Designing an antibody Fv against an ESX-1 secretion-associated protein

The target was an ESX-1 secretion-associated protein from Micromonospora, or possibly one domain of it, with this sequence: MSTPTGEEVVAAFEAIATDVSGWRRSSHLLQTAATNARSFGLTGLHFGYLADGAGVTAKYEEIQDLAVRLLSEGASAMDEIAEVLISVIEDYQYTDAEAASGFTTLREPN

The site lay mainly on helices from two stretches of the chain, one near each end. The starting binder was an antibody Fv with these heavy and light chains: VH: QVQLQQWGAGLLKPSETLSLTCGVYGEFDYTPRLSWVRQPPGKRLEWIGEIKYNGKTNYHPSLKSRVTISLDMSKNQFSLNLTSVTAADTAVYFCARMDFLRLLSLSPWGQGTLVTVSS VL: DIQMTQSPSFVSASVGDRVTITCRASQGINRRLAWYQQKPGKAPKLVIYAASRLQSGVPSRFSGSGSGTEFTLTISSLQPEDFATYYCQHVGYPPSFGQGTKLEIK

Here is the predicted structure of the unmutated complex.
């Protein structure tokens, strides 16, 4: 079994850094979508001439809250992935001997 | 497409506090991270410290007792404070982005601010 | 702390010459080495990262090599705009810079 070359190690870290950017961008997009979803609103006045208007408004708000929560949780999950990958690069940059020994894989993400 | 501009007072008396600010402009950086570096006249570059997006800092051990680096997320501005200055702190001070895609090498740099501490 | 030592401290060369600058780390730093160019009155500019990777916008006449403790920056055919001081940097923690190599035109 051969040890990876210095070029191969650098290329691997460059790929990880690129993936971090992708995960962070996707998280930002989901956060924006959650903010937009929070801003949408209908009131009982839009449903009030129907016998069941208050029930429709309540259901609308319930679904809206669910959508906002799922988007926000998705964004948080993507940020968690990015933080793990960031920690891989930080461990390499700050601890040569520790990175070579593999002990940096025991650290928690930021 | 990311640009750094810095400002702050350049002439200080001994025992005063050096205070500099670095603004980050241009393309949004999803992994922001910034260092402060100084260069005394005719001497090598000296790393002062760094700050990450989450506010965590690392400082050079020789300056740790006097230095504070902070981040204002709402303005995308980074600050350097160095207390109890002496003539030895006379230098050109730079902010520089730790570019994650360049494995934390410094690019770009701010334009530099000459800070002179009169004796 | 890791100390970075550059040689030579000073180079006098002509346009078209090949110039090589050496940087030595006091301990192994793998490929965590960057090269910067600084002109008088200006901020440094990144030339090479990770010992051998060329920064975008930097001419291909610049190249870097080395790993561990010994590193070189080479300019294959010196141009008038290359006269500057060059610094190597250990990118790990704490980061540290070499003392610089001043490149002047003959």
């Amino acid at each position: 079994m051969s040890t990876p070359t210095g070029e191969e190690v650098v290329a691997a870290f460059e790929a990880i850094a690129t993936d971090v950017s992708g995960w962070r961008r996707s998280s930002h997009l989901l956060q924006t979508a959650a903010t937009n979803a929070r801003s949408f609103g209908l009131t009982g006045l839009h449903f009030g001439y129907l016998a069941d208007g208050a029930g429709v408004t309540a259901k609308y708000e319930e679904i809206q809250d669910l959508a906002v929560r799922l988007l926000s949780e998705g964004a948080s999950a993507m940020d968690e992935i990015a933080e793990v990958l960031i920690s891989v690069i930080e461990d390499y940059q700050y601890t040569d001997a520790e990175a070579a020994s593999g002990f940096t894989t025991l650290r928690e993400p930021n | 497409q990311v640009q750094l501009q810095q400002w702050g007072a350049g002439l200080l008396k001994p025992s005063e506090t050096l205070s500099l600010t670095c603004g980050v402009y241009g393309e949004f950086d999803y992994t922001p991270r910034l260092s402060w570096v100084r260069q005394p006249p005719g001497k090598r570059l000296e790393w002062i410290g760094e700050i990450k997006y989450n506010g965590k800092t690392n400082y050079h051990p020789s300056l740790k007792s006097r230095v504070t680096i902070s981040l204002d997320m709402s303005k995308n501005q980074f600050s350097l404070n160095l207390t109890s200055v002496t003539a030895a702190d006379t230098a050109v001070y730079f902010c520089a982005r730790m570019d994650f895609l360049r494995l934390l090498s410094l690019s770009p740099w701010g334009q530099g601010t000459l800070v002179t501490v009169s004796s | 702390d890791i100390q970075m030592t550059q040689s030579p401290s000073f180079v006098s060369a002509s346009v078209g010459d090949r110039v090589t600058i050496t940087c030595r780390a006091s301990q192994g730093i793998n490929r965590r080495l960057a090269w910067y160019q600084q002109k008088p009155g200006k901020a440094p500019k990144l030339v090479i990262y990770a010992a051998s990777r060329l920064q975008s916008g930097v001419p291909s006449r610049f190249s870097g090599s080395g790993s561990g403790t010994e590193f070189t920056l080479t300019i294959s055919s010196l141009q008038p705009e290359d006269f500057a001081t060059y610094y190597c940097q250990h990118v790990g923690y704490p980061p540290s810079f070499g003392q610089g190599t001043k490149l002047e035109i003959k």

All structures and binding outcomes here were computed, not measured. Residues are numbered sequentially along each chain rather than by an antibody scheme. Binder residues are marked heavy or light, and unmarked residues belong to the target.

In the starting model, the heavy chain's CDR-H3 lay against a largely hydrophobic patch that included Phe13, Ala17, Val20, Ile86 and Ile89. Around it, heavy Tyr30 met Arg24, Arg25 and His28, while heavy Arg33 and heavy Lys52 paired with Glu90. Light-chain arginines faced Glu7, Glu14 and Asp96.

The first design carried heavy L106F, which essentially left predicted binding as it was. Neither leucine nor phenylalanine at this CDR-H3 position touched the target consistently, so the ring apparently added nothing to the interface. A hydrogen bond from heavy Glu50 to Tyr94 disappeared without evident cost. The starting Fv remained the best design so far.

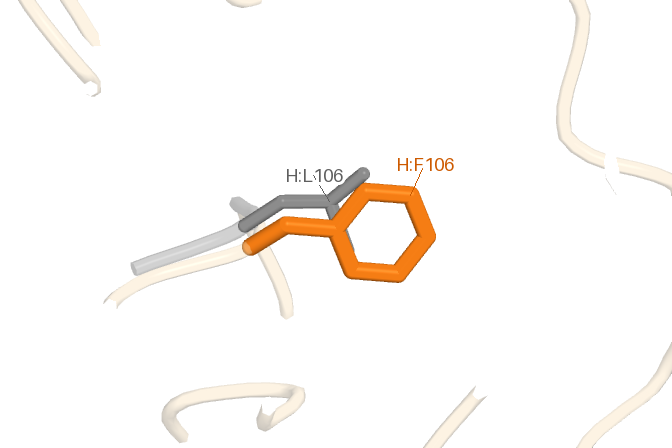
Heavy L106F, with the old side chain in gray and the new one in orange; target residues, blue in these close-ups, are too distant to appear here. These views use one predicted model apiece and draw its polar contacts as dashes; the text follows the consensus of the predictions, so the two can differ.

Heavy E50W, applied to the starting Fv, yielded a binder predicted to be looser. Heavy Glu50 in CDR-H2 had hydrogen-bonded to Tyr94, whereas tryptophan only grazed it. Since the previous design had lost that bond harmlessly, the likelier problem was a bulky ring that gained little packing. The substitution was dropped.

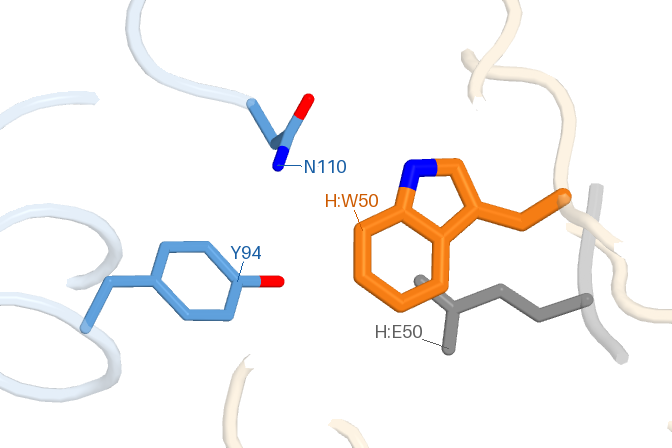
Heavy E50W beside the target's Tyr94 and Asn110.

In the next design, heavy L104R lowered predicted binding sharply and was rejected. Heavy Leu104 in CDR-H3 had rested against Gln93, and with arginine there the Fv could not be placed reliably. A long, charged side chain may be hard to accommodate where a compact nonpolar one had fitted.

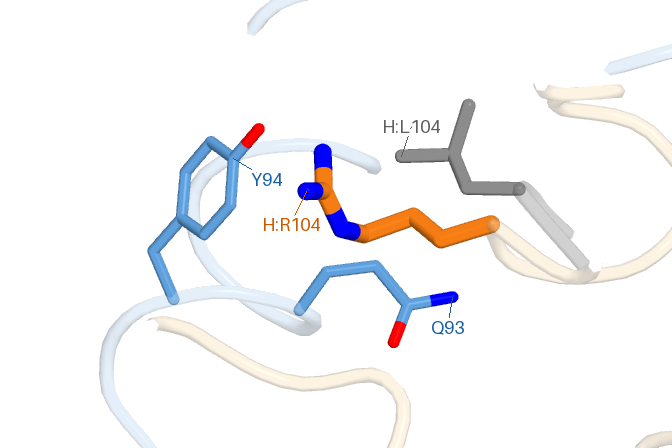
Heavy L104R, laid onto the earlier design's pose, with the target's Gln93 and Tyr94.

For the binder carrying heavy L104S and light R32Y, predicted association was disfavored relative to the starting Fv. Again no dependable pose emerged. Serine offered less nonpolar surface to Gln93. Tyrosine removed the charge of light Arg32 in CDR-L1, which had formed a salt bridge with Asp96, lain against Tyr92 and Gln93, and hydrogen-bonded to the Tyr92 backbone. Either change could have been responsible, and neither was kept.

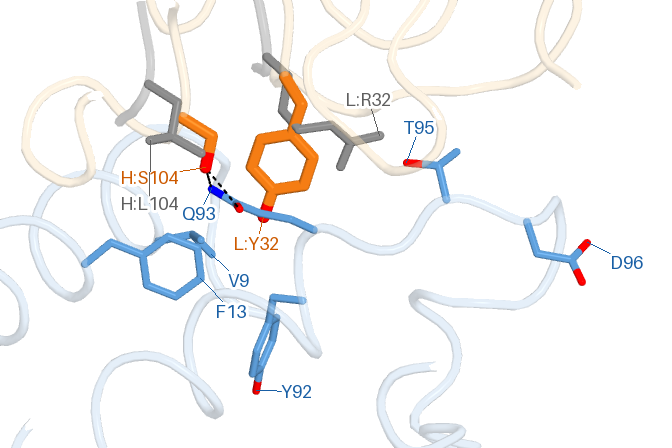
Light R32Y and heavy L104S, with target residues including Tyr92, Gln93 and Asp96.

What heavy L103I did was reduce predicted binding. Heavy Leu103 in CDR-H3 had fitted against Phe13 and Glu14 while its backbone hydrogen-bonded to Gln93, but the variant had no convincing placement. Isoleucine is about as hydrophobic as leucine and branches closer to the backbone, which suggests that shape mattered here. Leucine was retained.

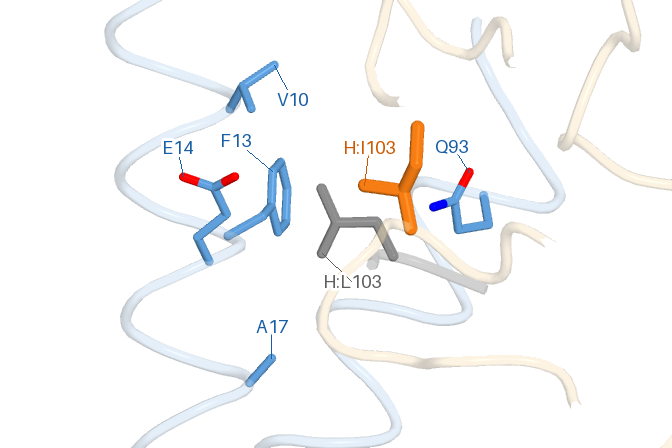
Heavy L103I, laid onto the earlier design's pose, near the target's Phe13, Glu14 and Gln93.

Heavy F28Y and heavy Y53M together yielded a binder predicted to be tighter. In CDR-H1, heavy Phe28 had made no lasting contact, whereas tyrosine just reached His28. In CDR-H2, heavy Tyr53 had only brushed Arg24, whereas methionine settled against it, plausibly because a flexible chain can follow the nonpolar stem of an arginine. The contributions could not be separated, and both were carried forward in the new best design so far.

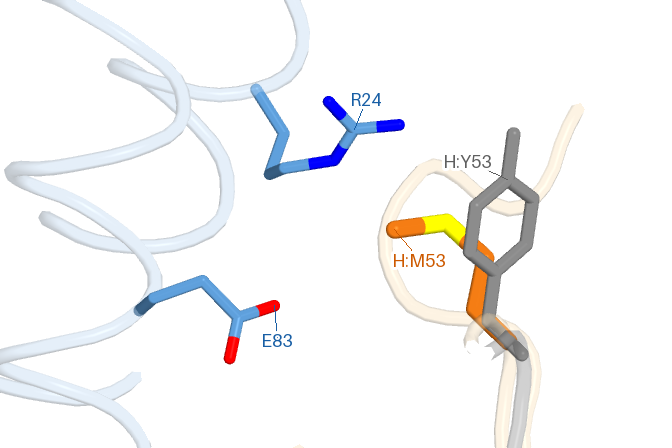
Heavy Y53M with the target's Arg24 and Glu83.

Combining heavy Y30R with light R31L lowered predicted binding. Heavy Tyr30 in CDR-H1 had lain across Arg24, Arg25 and His28, with a backbone hydrogen bond to Arg24. Arginine left this basic patch for a hydrogen bond to Gln31 and a salt bridge with Asp79, and heavy Met53 also lost Arg24. In CDR-L1, light Leu31 still touched Gly6, Glu7 and Val10 but could not keep the salt bridge to Glu7, to which light Ser52 also lost its hydrogen bond. The new polar contacts apparently did not repay the losses, and the pair was discarded.

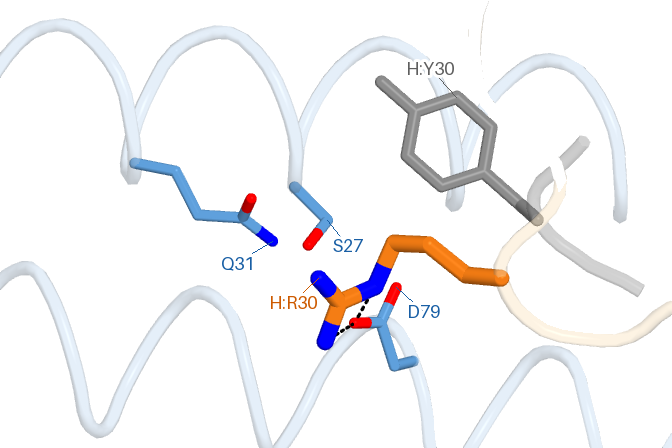
Heavy Y30R, with the old binder laid onto the new pose, near the target's Ser27, Gln31 and Asp79.

With light R31L and light R32H, predicted association was favored over the best design so far. Light Leu31 again gave up the Glu7 salt bridge but stayed against Gly6 and Val10, a surface suited to a nonpolar side chain. Light Arg32 had no salt bridge with Asp96 in the parent model, and histidine preserved its packing with Tyr92 and Gln93 and its bond to the Tyr92 backbone. Light Ile29 and light Asn30 now reached Asp96, the latter through a hydrogen bond between backbones. Shorter side chains may have let CDR-L1 sit closer, outweighing contacts lost by heavy Phe100 and light Ser52.

Both substitutions were adopted. Because light R31L had now appeared in designs with opposite outcomes, it could not be judged apart from its partner.

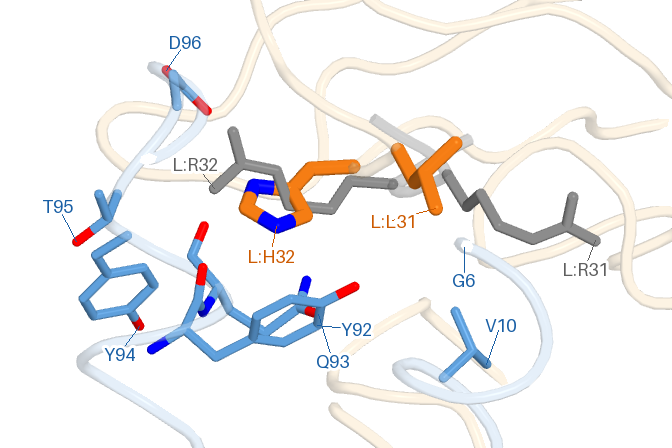
Light R31L and light R32H, with target residues including Gly6, Val10, Tyr92, Gln93 and Asp96.

The effect of heavy Y28F with light Y49W was to reduce predicted binding greatly. Heavy Tyr28 had by now been resting against His28, and light Tyr49, a framework residue, had both touched and hydrogen-bonded to Glu14. The variant gave no trustworthy pose and was set aside. Phenylalanine at heavy position 28 had been tolerated in the starting Fv, so suspicion fell on the larger, hydroxyl-free tryptophan, although it was not tested alone.

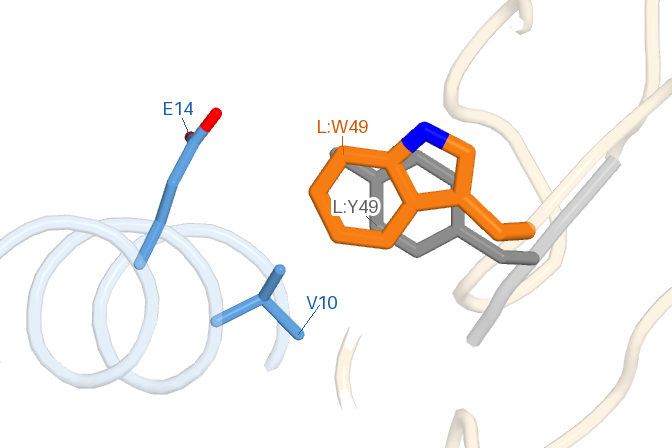
Light Y49W beside the target's Val10 and Glu14.

Heavy Y30F and light L31F, applied to the best design so far, yielded a much looser binder in the prediction. Heavy Phe30 kept the tyrosine's contacts with Arg24, Arg25 and His28. Light Phe31, however, left Gly6 and reached Val9, Phe13 and Tyr92 as well as Val10. Light Gln27 gained contacts, but CDR-L1 lost its backbone bond to Asp96, and heavy Leu101 lost Thr18. The ring at light position 31 may have displaced its loop, though a role for the missing heavy-chain hydroxyl could not be excluded. Neither substitution was kept.

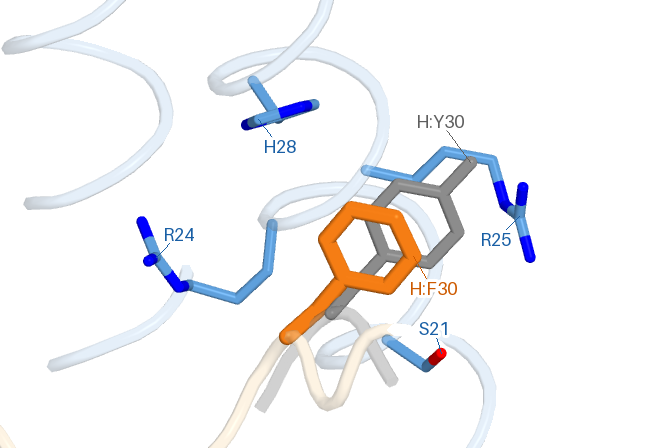
Heavy Y30F with the target's Ser21, Arg24, Arg25 and His28.

Next, light Y49H with light R53I lowered predicted binding. Histidine kept the hydrogen bond to Glu14 but not the tyrosine's packing. Light Arg53 in CDR-L2 had formed a salt bridge with Glu14, bonded to the Glu7 backbone and lain against Val10. Isoleucine made only glancing contact, as might be expected of a short nonpolar residue facing acidic groups. Light Ile29 and light Asn30 also lost Asp96, and new CDR-L3 contacts with Ala97 and Phe103 apparently did not compensate. The pair was rejected.

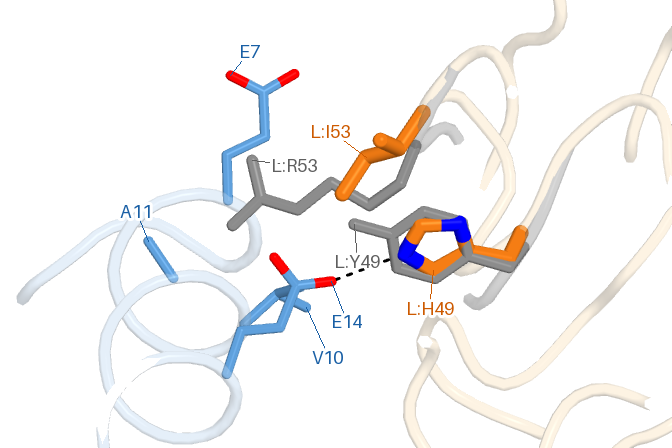
Light R53I and light Y49H with the target's Glu7, Val10, Ala11 and Glu14.

For the binder carrying light N30D and light R53E, predicted association was strongly disfavored relative to the best design so far. Light Asp30 hydrogen-bonded to Tyr92, but it lost the asparagine's backbone bond to Asp96 and put a negative charge beside that residue. Light Glu53 lost the Glu14 salt bridge and sat near Glu7. The pose shifted, and light His32 lost its bond to the Tyr92 backbone. Repulsion from the acidic surface was a likely cause, and both substitutions were dropped.

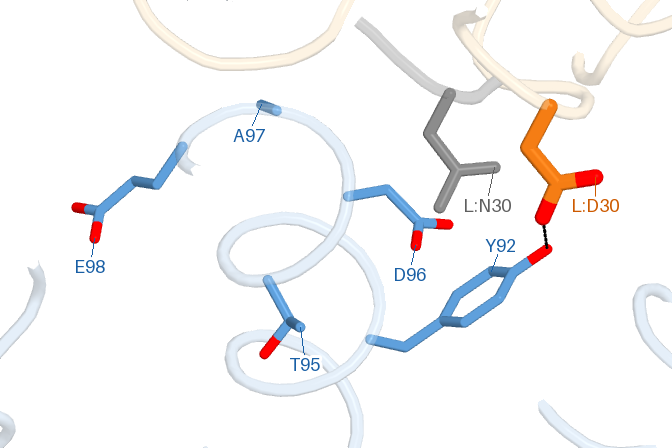
Light N30D among target residues including Tyr92, Asp96 and Glu98.

What heavy R33K and light I29N did was reduce predicted binding by a wide margin. In CDR-H1, lysine kept the Glu90 salt bridge but hydrogen-bonded to Gln93 instead of Tyr94, while light Asn29 scarcely reached Asp96, which the isoleucine had lain against. The Fv shifted, gaining a salt bridge from heavy Lys52 to Glu83 but losing the Arg24 backbone bond and the heavy Met53 packing. Conserving charge was evidently not enough in this combination, which was not carried forward.

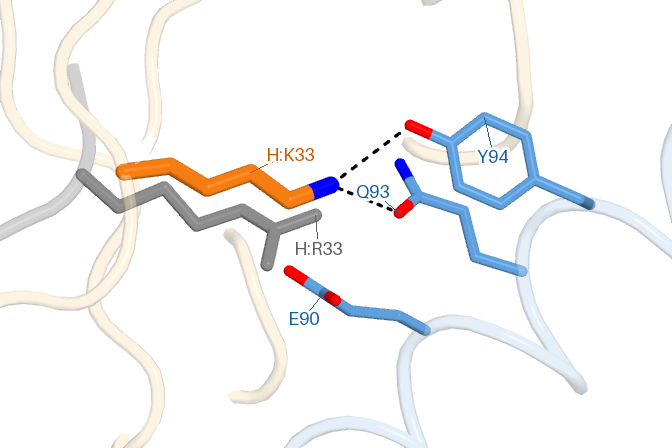
Heavy R33K, with the old binder laid onto the new pose, near the target's Glu90, Gln93 and Tyr94.

Heavy F100L yielded a binder predicted to be tighter, and it became the best design so far. In the parent model, heavy Phe100 in CDR-H3 had contacted Ile86 and Ile89 but no longer Val20. Leucine kept both isoleucines and recovered the valine. The smaller, branched side chain probably nested among these aliphatic residues better than a flat ring.

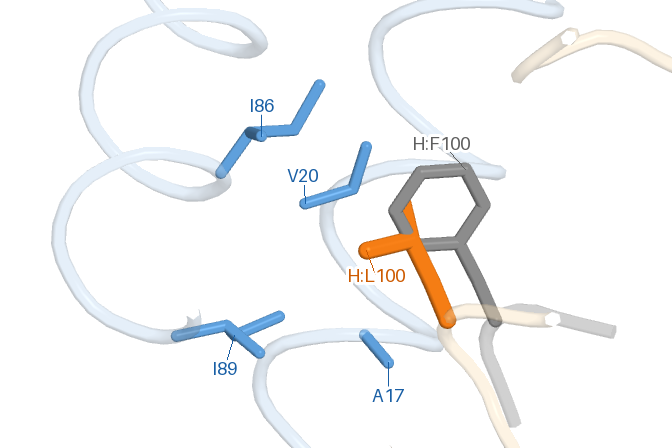
Heavy F100L with the target's Ala17, Val20, Ile86 and Ile89.

Heavy L103I combined with light Y49L lowered predicted binding markedly and was rejected. Heavy Ile103 touched Val10, Phe13 and Glu14 but lost the leucine's packing and backbone bond with Gln93. Light Leu49, unable to hydrogen-bond through its side chain, lost Glu14 altogether. Despite some gains nearby, the bonds from heavy Arg33 to Tyr94 and from light His32 to Tyr92 also disappeared. Heavy L103I had been unfavorable alone, and the loss at Glu14 probably added to the cost.

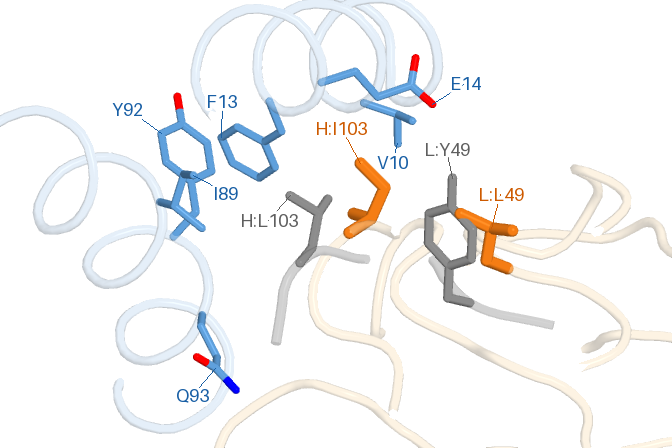
Heavy L103I and light Y49L, with target residues including Val10, Phe13, Glu14 and Gln93.

The best design overall carried heavy F28Y, Y53M and F100L with light R31L and R32H. It was predicted to bind far better than the starting Fv, although its modelled interface was only moderately confident. Its sequences were: VH: QVQLQQWGAGLLKPSETLSLTCGVYGEYDYTPRLSWVRQPPGKRLEWIGEIKMNGKTNYHPSLKSRVTISLDMSKNQFSLNLTSVTAADTAVYFCARMDLLRLLSLSPWGQGTLVTVSS VL: DIQMTQSPSFVSASVGDRVTITCRASQGINLHLAWYQQKPGKAPKLVIYAASRLQSGVPSRFSGSGSGTEFTLTISSLQPEDFATYYCQHVGYPPSFGQGTKLEIK

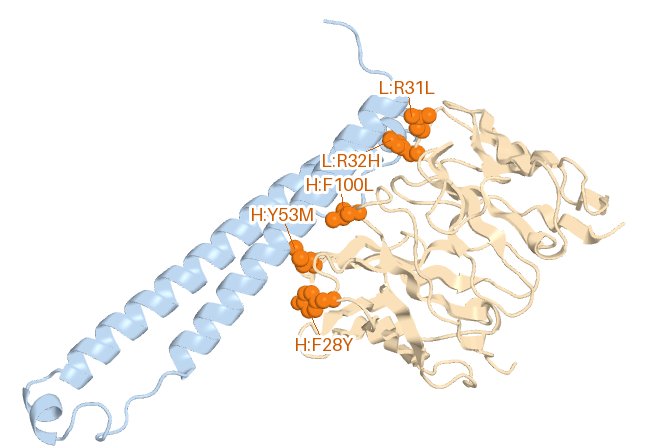
The final complex, with the target in pale blue, the binder in pale orange and the side chains that differ from the start as orange spheres.

For this target, the predictions favored a center of well-fitted leucines: heavy Leu100 against Val20, Ile86 and Ile89, heavy Leu103 against Val10, Phe13 and Gln93, and heavy Leu104 against Gln93 and Tyr94. At one edge, they favored tyrosines at heavy positions 28 and 30 and methionine at heavy position 53, covering Arg24, Arg25 and His28. The favored models met Glu90 with heavy Arg33 and heavy Lys52, Glu7 and Glu14 with light Arg53, and Glu14 also with the hydroxyl of light Tyr49. In CDR-L1, the preferred combination was light Asn30, light Leu31 and light His32, beside Asp96, Gly6 and Tyr92 respectively.

The predictions argued against tryptophan at heavy position 50, isoleucine at heavy position 103 and arginine at heavy position 104. Less certainly, since these changes came in pairs, they disfavored acidic residues facing Glu7 or Asp96, a large ring at light position 31, and replacement of heavy Tyr30, heavy Arg33, light Tyr49 or light Arg53.